Scientist: A phenylalanine on a short strand marks the binding site of our target, a PIN domain-containing protein from Chroococcales.

The target sequence is MLKVLIDTHVFLWYVTNNKQLRDNHKIMINERENLVYLSQASIWEMAIKYSLRKLTFDTPFREFIESQIQINDFQILPLNLLHFEQVAQLPFQHQDPFDRMIIAQAIAENVPVISYDQVFDCYIVKRL

The starting minibinder is MSLVERVFEAVSKLINQEKRSPEAEISAVVREAPKGGYVIKIVERDEGYIYIRMMRVPAEEFSVEKGLEVARDAVENYDKFTPIRILD

Modelled complex:
Amino acid sequence: MLKVLIDTHVFLWYVTNNKQLRDNHKIMINERENLVYLSQASIWEMAIKYSLRKLTFDTPFREFIESQIQINDFQILPLNLLHFEQVAQLPFQHQDPFDRMIIAQAIAENVPVISYDQVFDCYIVKRL
Amino acid sequence: MSLVERVFEAVSKLINQEKRSPEAEISAVVREAPKGGYVIKIVERDEGYIYIRMMRVPAEEFSVEKGLEVARDAVENYDKFTPIRILD
């Protein structure tokens, strides 16, 4: 059983069948034995993009997010104080606060990440 | 071929043959679900909008016939689903 954390882009590409998500990553996410985490930081990022009209759908935001989590059997990875402490200790290699929190969660929980952002390689986190 | 592969092939053929717009890009995913059953997901991209149709099918109901039923419903009832847009 593999436990894996997906970042926001990977989640959106997966739910929309976007070709930018590589086949090996789709296989990992589709594997029934794997546990796929979606960060609350990703949910927050999507809520912000929704409010800015950079992510739109005509259903309520909550309804869309809940339906995708449930049908794909994703597990929400909640934020906690350990994760906040971890992000406070991260060196500034970039400024995206959502990526910093996702990286911090991956480090604190000792889980690999599916992400296409090479900035993850600047940290002690396994990027698949 | 496995049952999943047979269902995927049948669904993919139907959605591409019966799509309403020749300019649309349409694709399917058929897979086992971690907590049991199967997922059939059909996504159409047309004029910057993304239409998602998903159904979880119990294992005892999963078949090529059921897959075609889901696919036909998705193609025929697009106006019952809310489109999604993702912008940079």

Colleague: That is target Phe57, whose strand pairs with the binder's fourth strand. Every structure and outcome here comes from computation, with nothing measured. Each mutant is compared with the parent sequence, the best so far, and replaces it only by outperforming it.

Scientist: Would K35Y+L87V be expected to raise or lower binding?

Colleague: Neither, most likely. Binder loop position 35 loses its contact with target Asp73, while Val87 keeps leucine's backbone hydrogen bond to target Lys54, which needs no particular side chain.

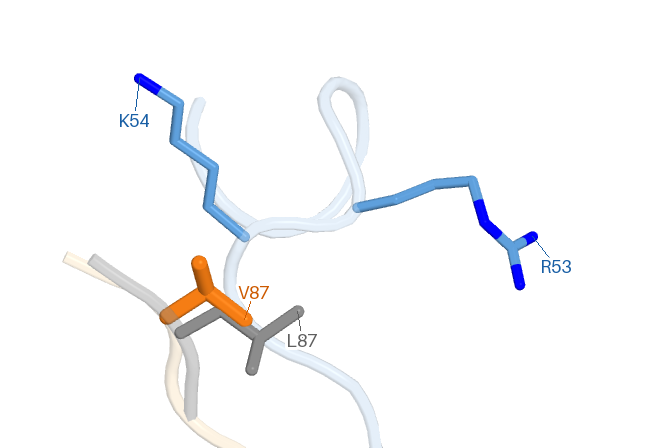
L87V is shown near target Arg53 and Lys54, with the old side chain gray, the new one orange and target residues blue. Here and below, any dashes link polar atoms that lie close in one sampled model; some don't hold up in repeat predictions, and the text doesn't count them.

Scientist: Is M54F predicted to be favourable or unfavourable?

Colleague: It looks neutral. On the binder's third strand, phenylalanine rests against target Ile71 as methionine does, one hydrophobic group standing in for another.

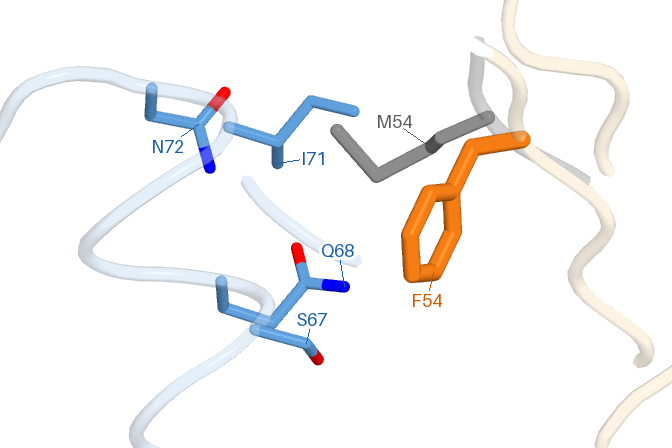
M54F is shown with target Gln68, Ile71 and Asn72.

Scientist: Does P34W+R85Y improve predicted affinity?

Colleague: No, it drops sharply. In the parent, binder Pro34 touches target Asp73 and binder Arg85 pairs with the backbone of target Thr56. The mutant cannot be placed reliably, so neither substitution can be singled out.

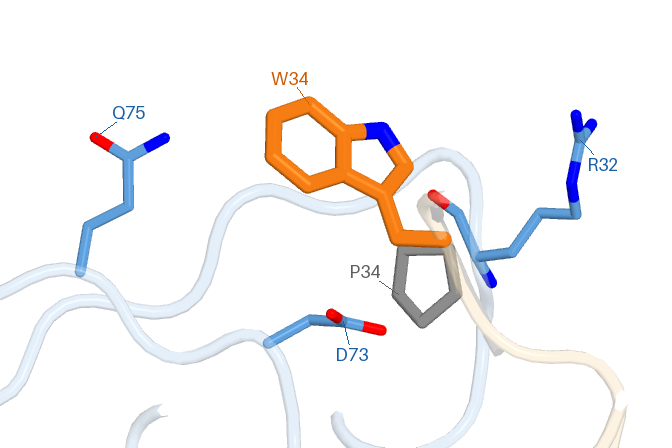
P34W is shown with target Arg32, Asp73 and Gln75.

Scientist: Is A33H+K41S+T82Q tolerated in the predictions?

Colleague: No, affinity is lost, and the binding mode becomes uncertain. Binder Ala33 only grazes the target, but Lys41 hydrogen-bonds to target Tyr14 and Asn17, and binder Thr82 touches target Asp58 and Thr59. Serine may be too short to replace lysine, though any of the three could be responsible.

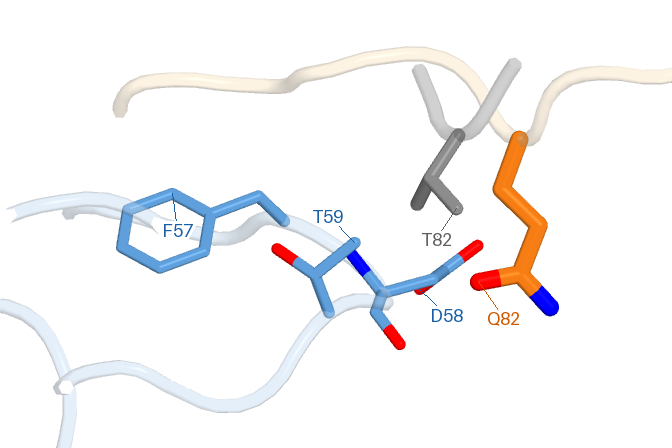
T82Q is overlaid on the parent's pose, near target Phe57, Asp58 and Thr59.

Scientist: With E32R+R45N, is the modelled binder less sticky?

Colleague: No, about equally sticky. The binder's new Arg32 sits near a like charge, the target's own Arg32, and binder Asn45 gives up arginine's hydrogen bonds to target Thr16. These contacts don't explain the steady result.

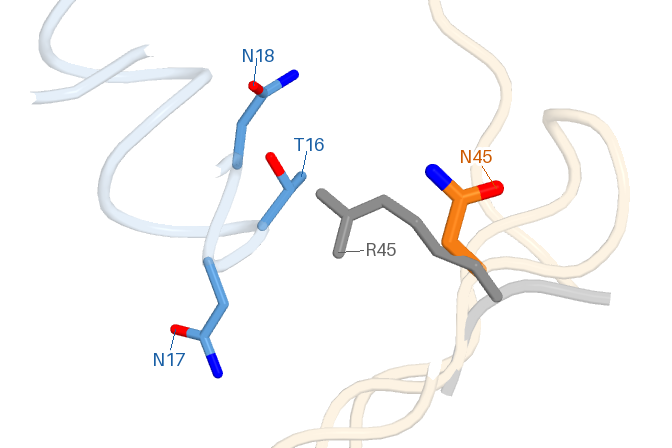
R45N is shown with target Thr16, Asn17 and Asn18.

Scientist: Should M54S+I84M raise or lower predicted binding?

Colleague: Raise it, making this the parent sequence. Binder Ser54 only brushes target Ile71, but binder Met84 keeps isoleucine's contacts with target Phe57 and Phe64 and also reaches Thr16. Binder Thr82 gains a backbone bond to target Asp58. Flexible methionine may fit this hydrophobic patch better, but the substitutions share the credit.

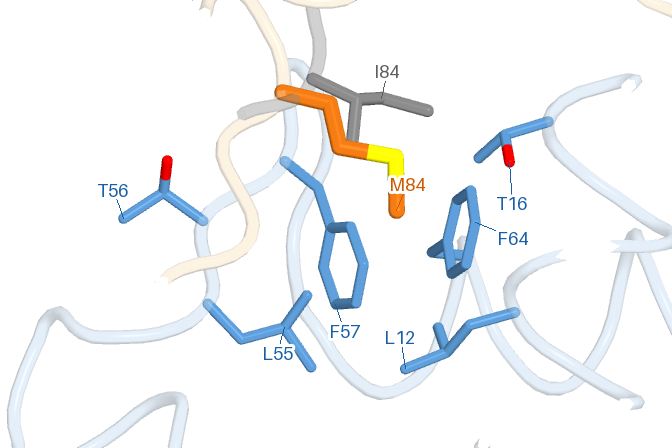
I84M is shown with target Thr16, Phe57 and Phe64.

Scientist: How does E25R+S27F+R56Q fare, favourably or unfavourably?

Colleague: Very unfavourably in the prediction, with no dependable placement. In the parent, binder Glu25 and Arg56 form salt bridges with target Lys19 and Asp73, and binder Ser27 hydrogen-bonds to target Asn17. Removing these polar pairings together is a plausible cause.

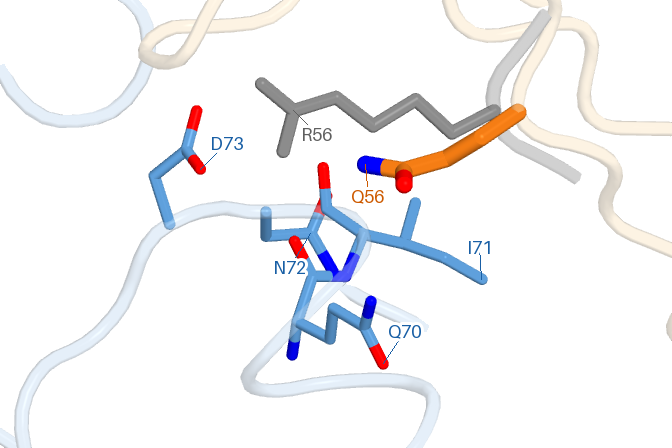
R56Q is overlaid on the parent's pose, near target Gln70, Ile71 and Asp73.

Scientist: Is affinity expected to improve with R31V+P34F+K35F?

Colleague: No, it falls steeply, leaving the complex ill-defined. Binder Arg31 hydrogen-bonds to target Tyr14, Asn30 and Asn72, while binder Pro34 and Lys35 meet target Asp73. An all-hydrophobic set may suit this polar surface poorly.

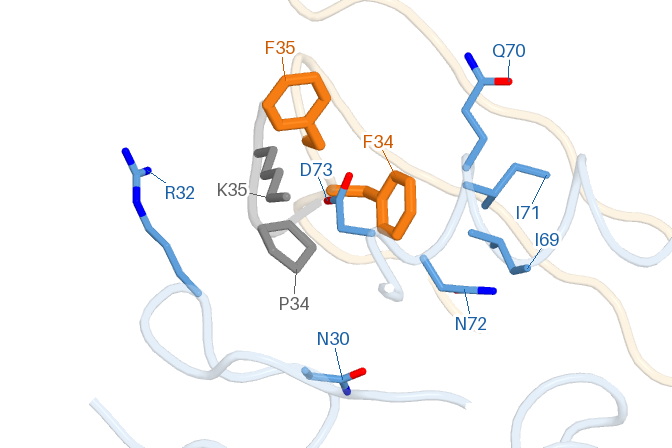
P34F and K35F are overlaid on the parent's pose, near target Arg32, Asn72 and Asp73.

Scientist: Is R31W tolerated without loss of predicted affinity?

Colleague: No, affinity declines. On the binder's first strand, tryptophan merely skims target Tyr14, Asn30 and Asn72, and binder Lys41 lets go of target Asn17. In this parent, the ring apparently fails to make up for arginine's hydrogen bonds.

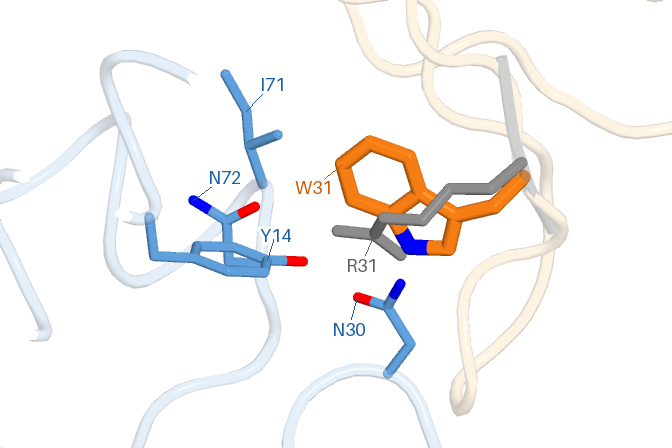
R31W is shown with target Tyr14, Asn30 and Asn72.

Scientist: Does R31V+K41L make the binder less sticky?

Colleague: Yes, far less by prediction, and its position is unresolved. Binder Arg31 and Lys41 both donate hydrogen bonds to target Tyr14 and nearby asparagines, which valine and leucine side chains cannot do. That probably contributes.

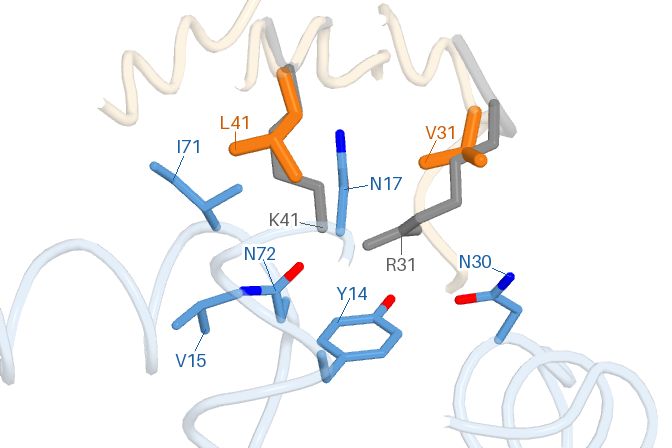
R31V and K41L are overlaid on the parent's pose, near target Tyr14, Asn17 and Asn30.

Scientist: Would R85N be expected to raise or lower binding?

Colleague: It would likely leave it unchanged. The binder shifts, and its position 85 loses the backbone pairing with target Thr56. New contacts from binder Phe81 to target Phe57 and binder Met84 to target Leu55 may compensate.

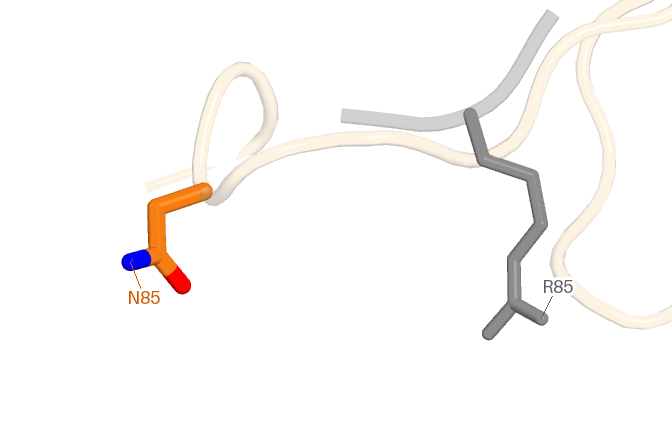
R85N is shown with the old binder overlaid on the new pose and no target residue close enough to draw.

Scientist: Is P83R predicted to be favourable or unfavourable?

Colleague: Strongly favourable, and it becomes the parent sequence. Binder Pro83 hardly meets target Thr56 and Phe57, whereas arginine pairs backbone to backbone with target Asp58. Proline lacks an amide hydrogen and restricts the backbone, so replacing it probably lets the strands pair more fully.

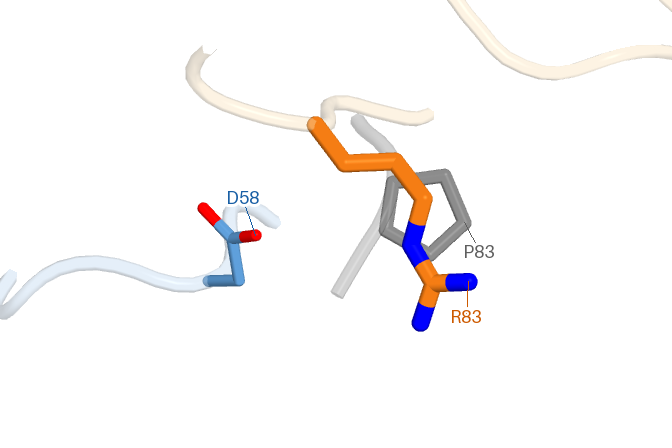
P83R is shown with target Asp58.

Scientist: Does R31W+P34R+R45Y improve computed affinity?

Colleague: Yes, and all three carry forward. Binder Trp31 trades arginine's polar bonds for packing against target Asn30 and Asn72. Binder Arg34 adds hydrogen bonds to the backbone of target Ile29, Glu31, Asn34 and Asn72, and binder Tyr45 preserves the bonds to target Thr16. R31W alone is unfavourable in the earlier parent, so context may matter, and no substitution earns sole credit.

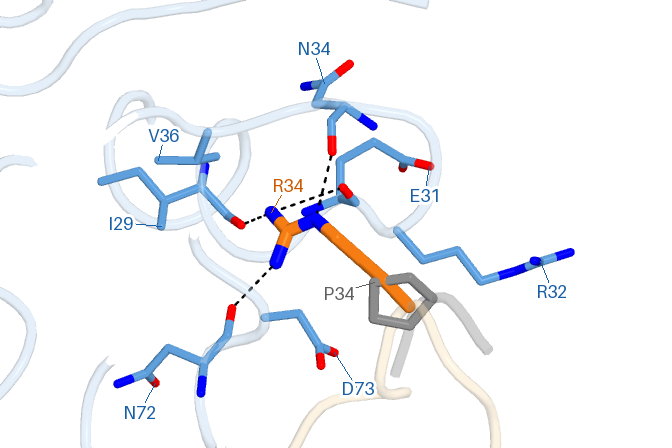
P34R is shown with target Ile29, Glu31, Asn34 and Asn72.

Scientist: Is R56E tolerated?

Colleague: Yes, with predicted affinity unchanged. By now binder Arg56 only leans on target Ile71, and glutamate does likewise. Binder Lys35 gains a salt bridge to target Asp73, perhaps offsetting the added negative charge.

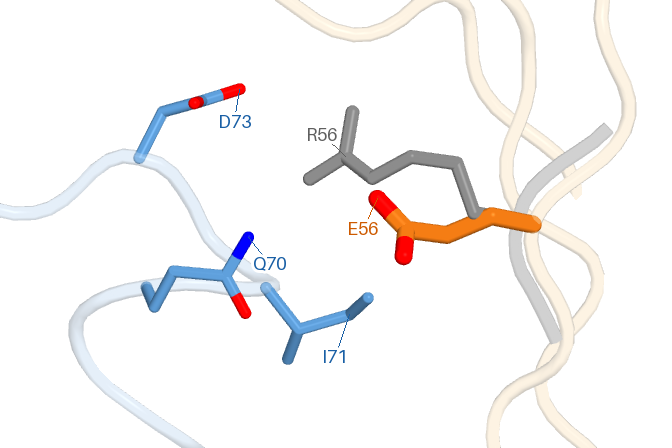
R56E is shown with target Gln70, Ile71 and Asp73.

Scientist: With R34Y, is the modelled binder less sticky?

Colleague: No, much the same. Binder Tyr34 loses arginine's bonds to the target backbone but keeps its own backbone bond and packing with target Asp73. That elaborate network seems dispensable.

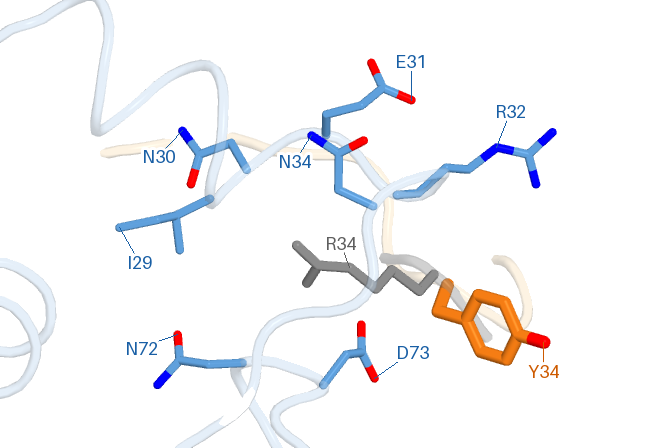
R34Y is shown with target Arg32, Asn72 and Asp73.

Scientist: Should K35Y+R83N raise or lower predicted binding?

Colleague: Neither. Binder position 35 only grazes target Asp73 either way, and binder Asn83 retains the pairing with target Asp58. This suggests the backbone there matters more than the charge.

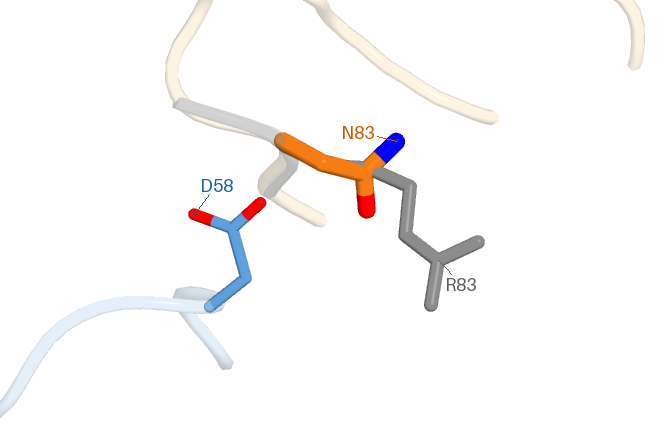
R83N is shown with target Asp58.

Scientist: Is R34Q+L87F predicted to be favourable or unfavourable?

Colleague: It looks neutral. Binder Gln34 keeps fewer of arginine's bonds but stays against target Arg32 and Asp73. Binder Phe87 holds target Lys54 as leucine does, so both loop positions appear permissive.

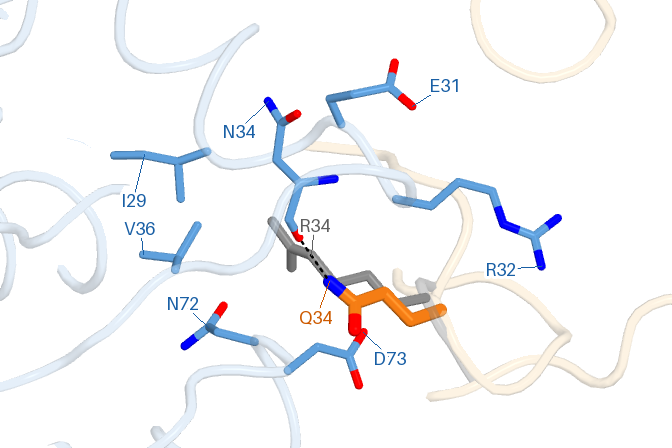
R34Q is shown with target Arg32, Asn34 and Asp73.

Scientist: Does I52L+T82V+R83K improve predicted affinity?

Colleague: No, it holds steady. Binder position 52 moves from target Val15 and Thr16 to Phe64, binder Val82 keeps Phe64 and adds Thr59, and binder Lys83 still pairs with target Asp58. These conservative swaps seem only to redistribute the packing.

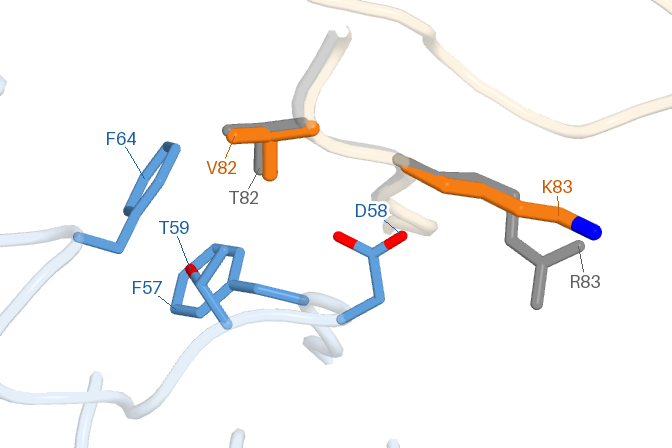
R83K and T82V are shown with target Asp58, Thr59 and Phe64.

Scientist: Which design comes out best overall?

Colleague: The one carrying R31W+P34R+R45Y+M54S+P83R+I84M, predicted to bind far better than the start, with a confidently modelled interface.

Its sequence is MSLVERVFEAVSKLINQEKRSPEAEISAVVWEARKGGYVIKIVEYDEGYIYIRSMRVPAEEFSVEKGLEVARDAVENYDKFTRMRILD

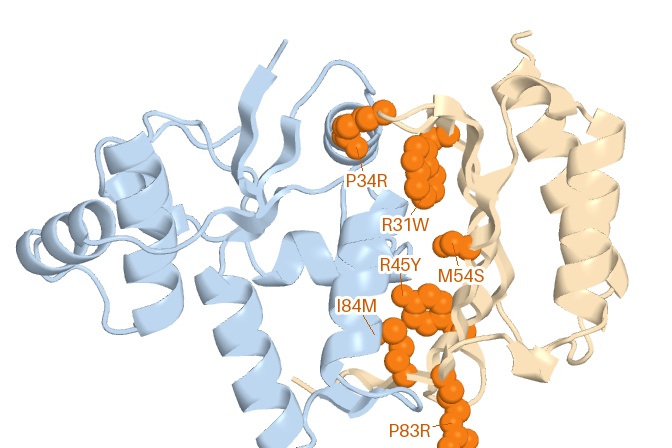
The final complex is shown with the target pale blue, the binder pale orange and side chains that differ from the start as orange spheres.

Scientist: So what does this target want from a binder?

Colleague: The predictions favour backbone pairing of binder positions 83, 85 and 87 with target Asp58, Thr56 and Lys54. Avoid proline at 83, where arginine, asparagine and lysine all serve. Between these, the favoured design has hydrophobic side chains: Met84 against target Phe57 and Phe64, and Ile86 against target Leu12 and Leu55.

Around target Tyr14 to Asn17, the predictions favour keeping hydrogen-bond donors at binder positions 27 and 41, along with binder Glu25 opposite target Lys19, although these change only in combined mutants. Binder position 31 suits arginine, or tryptophan in the final context, while both mutants with valine there fare badly. Binder positions 34, 56 and 87 accept varied side chains late in the series. Avoid stripping several polar contacts at once, especially in exchange for hydrophobic groups.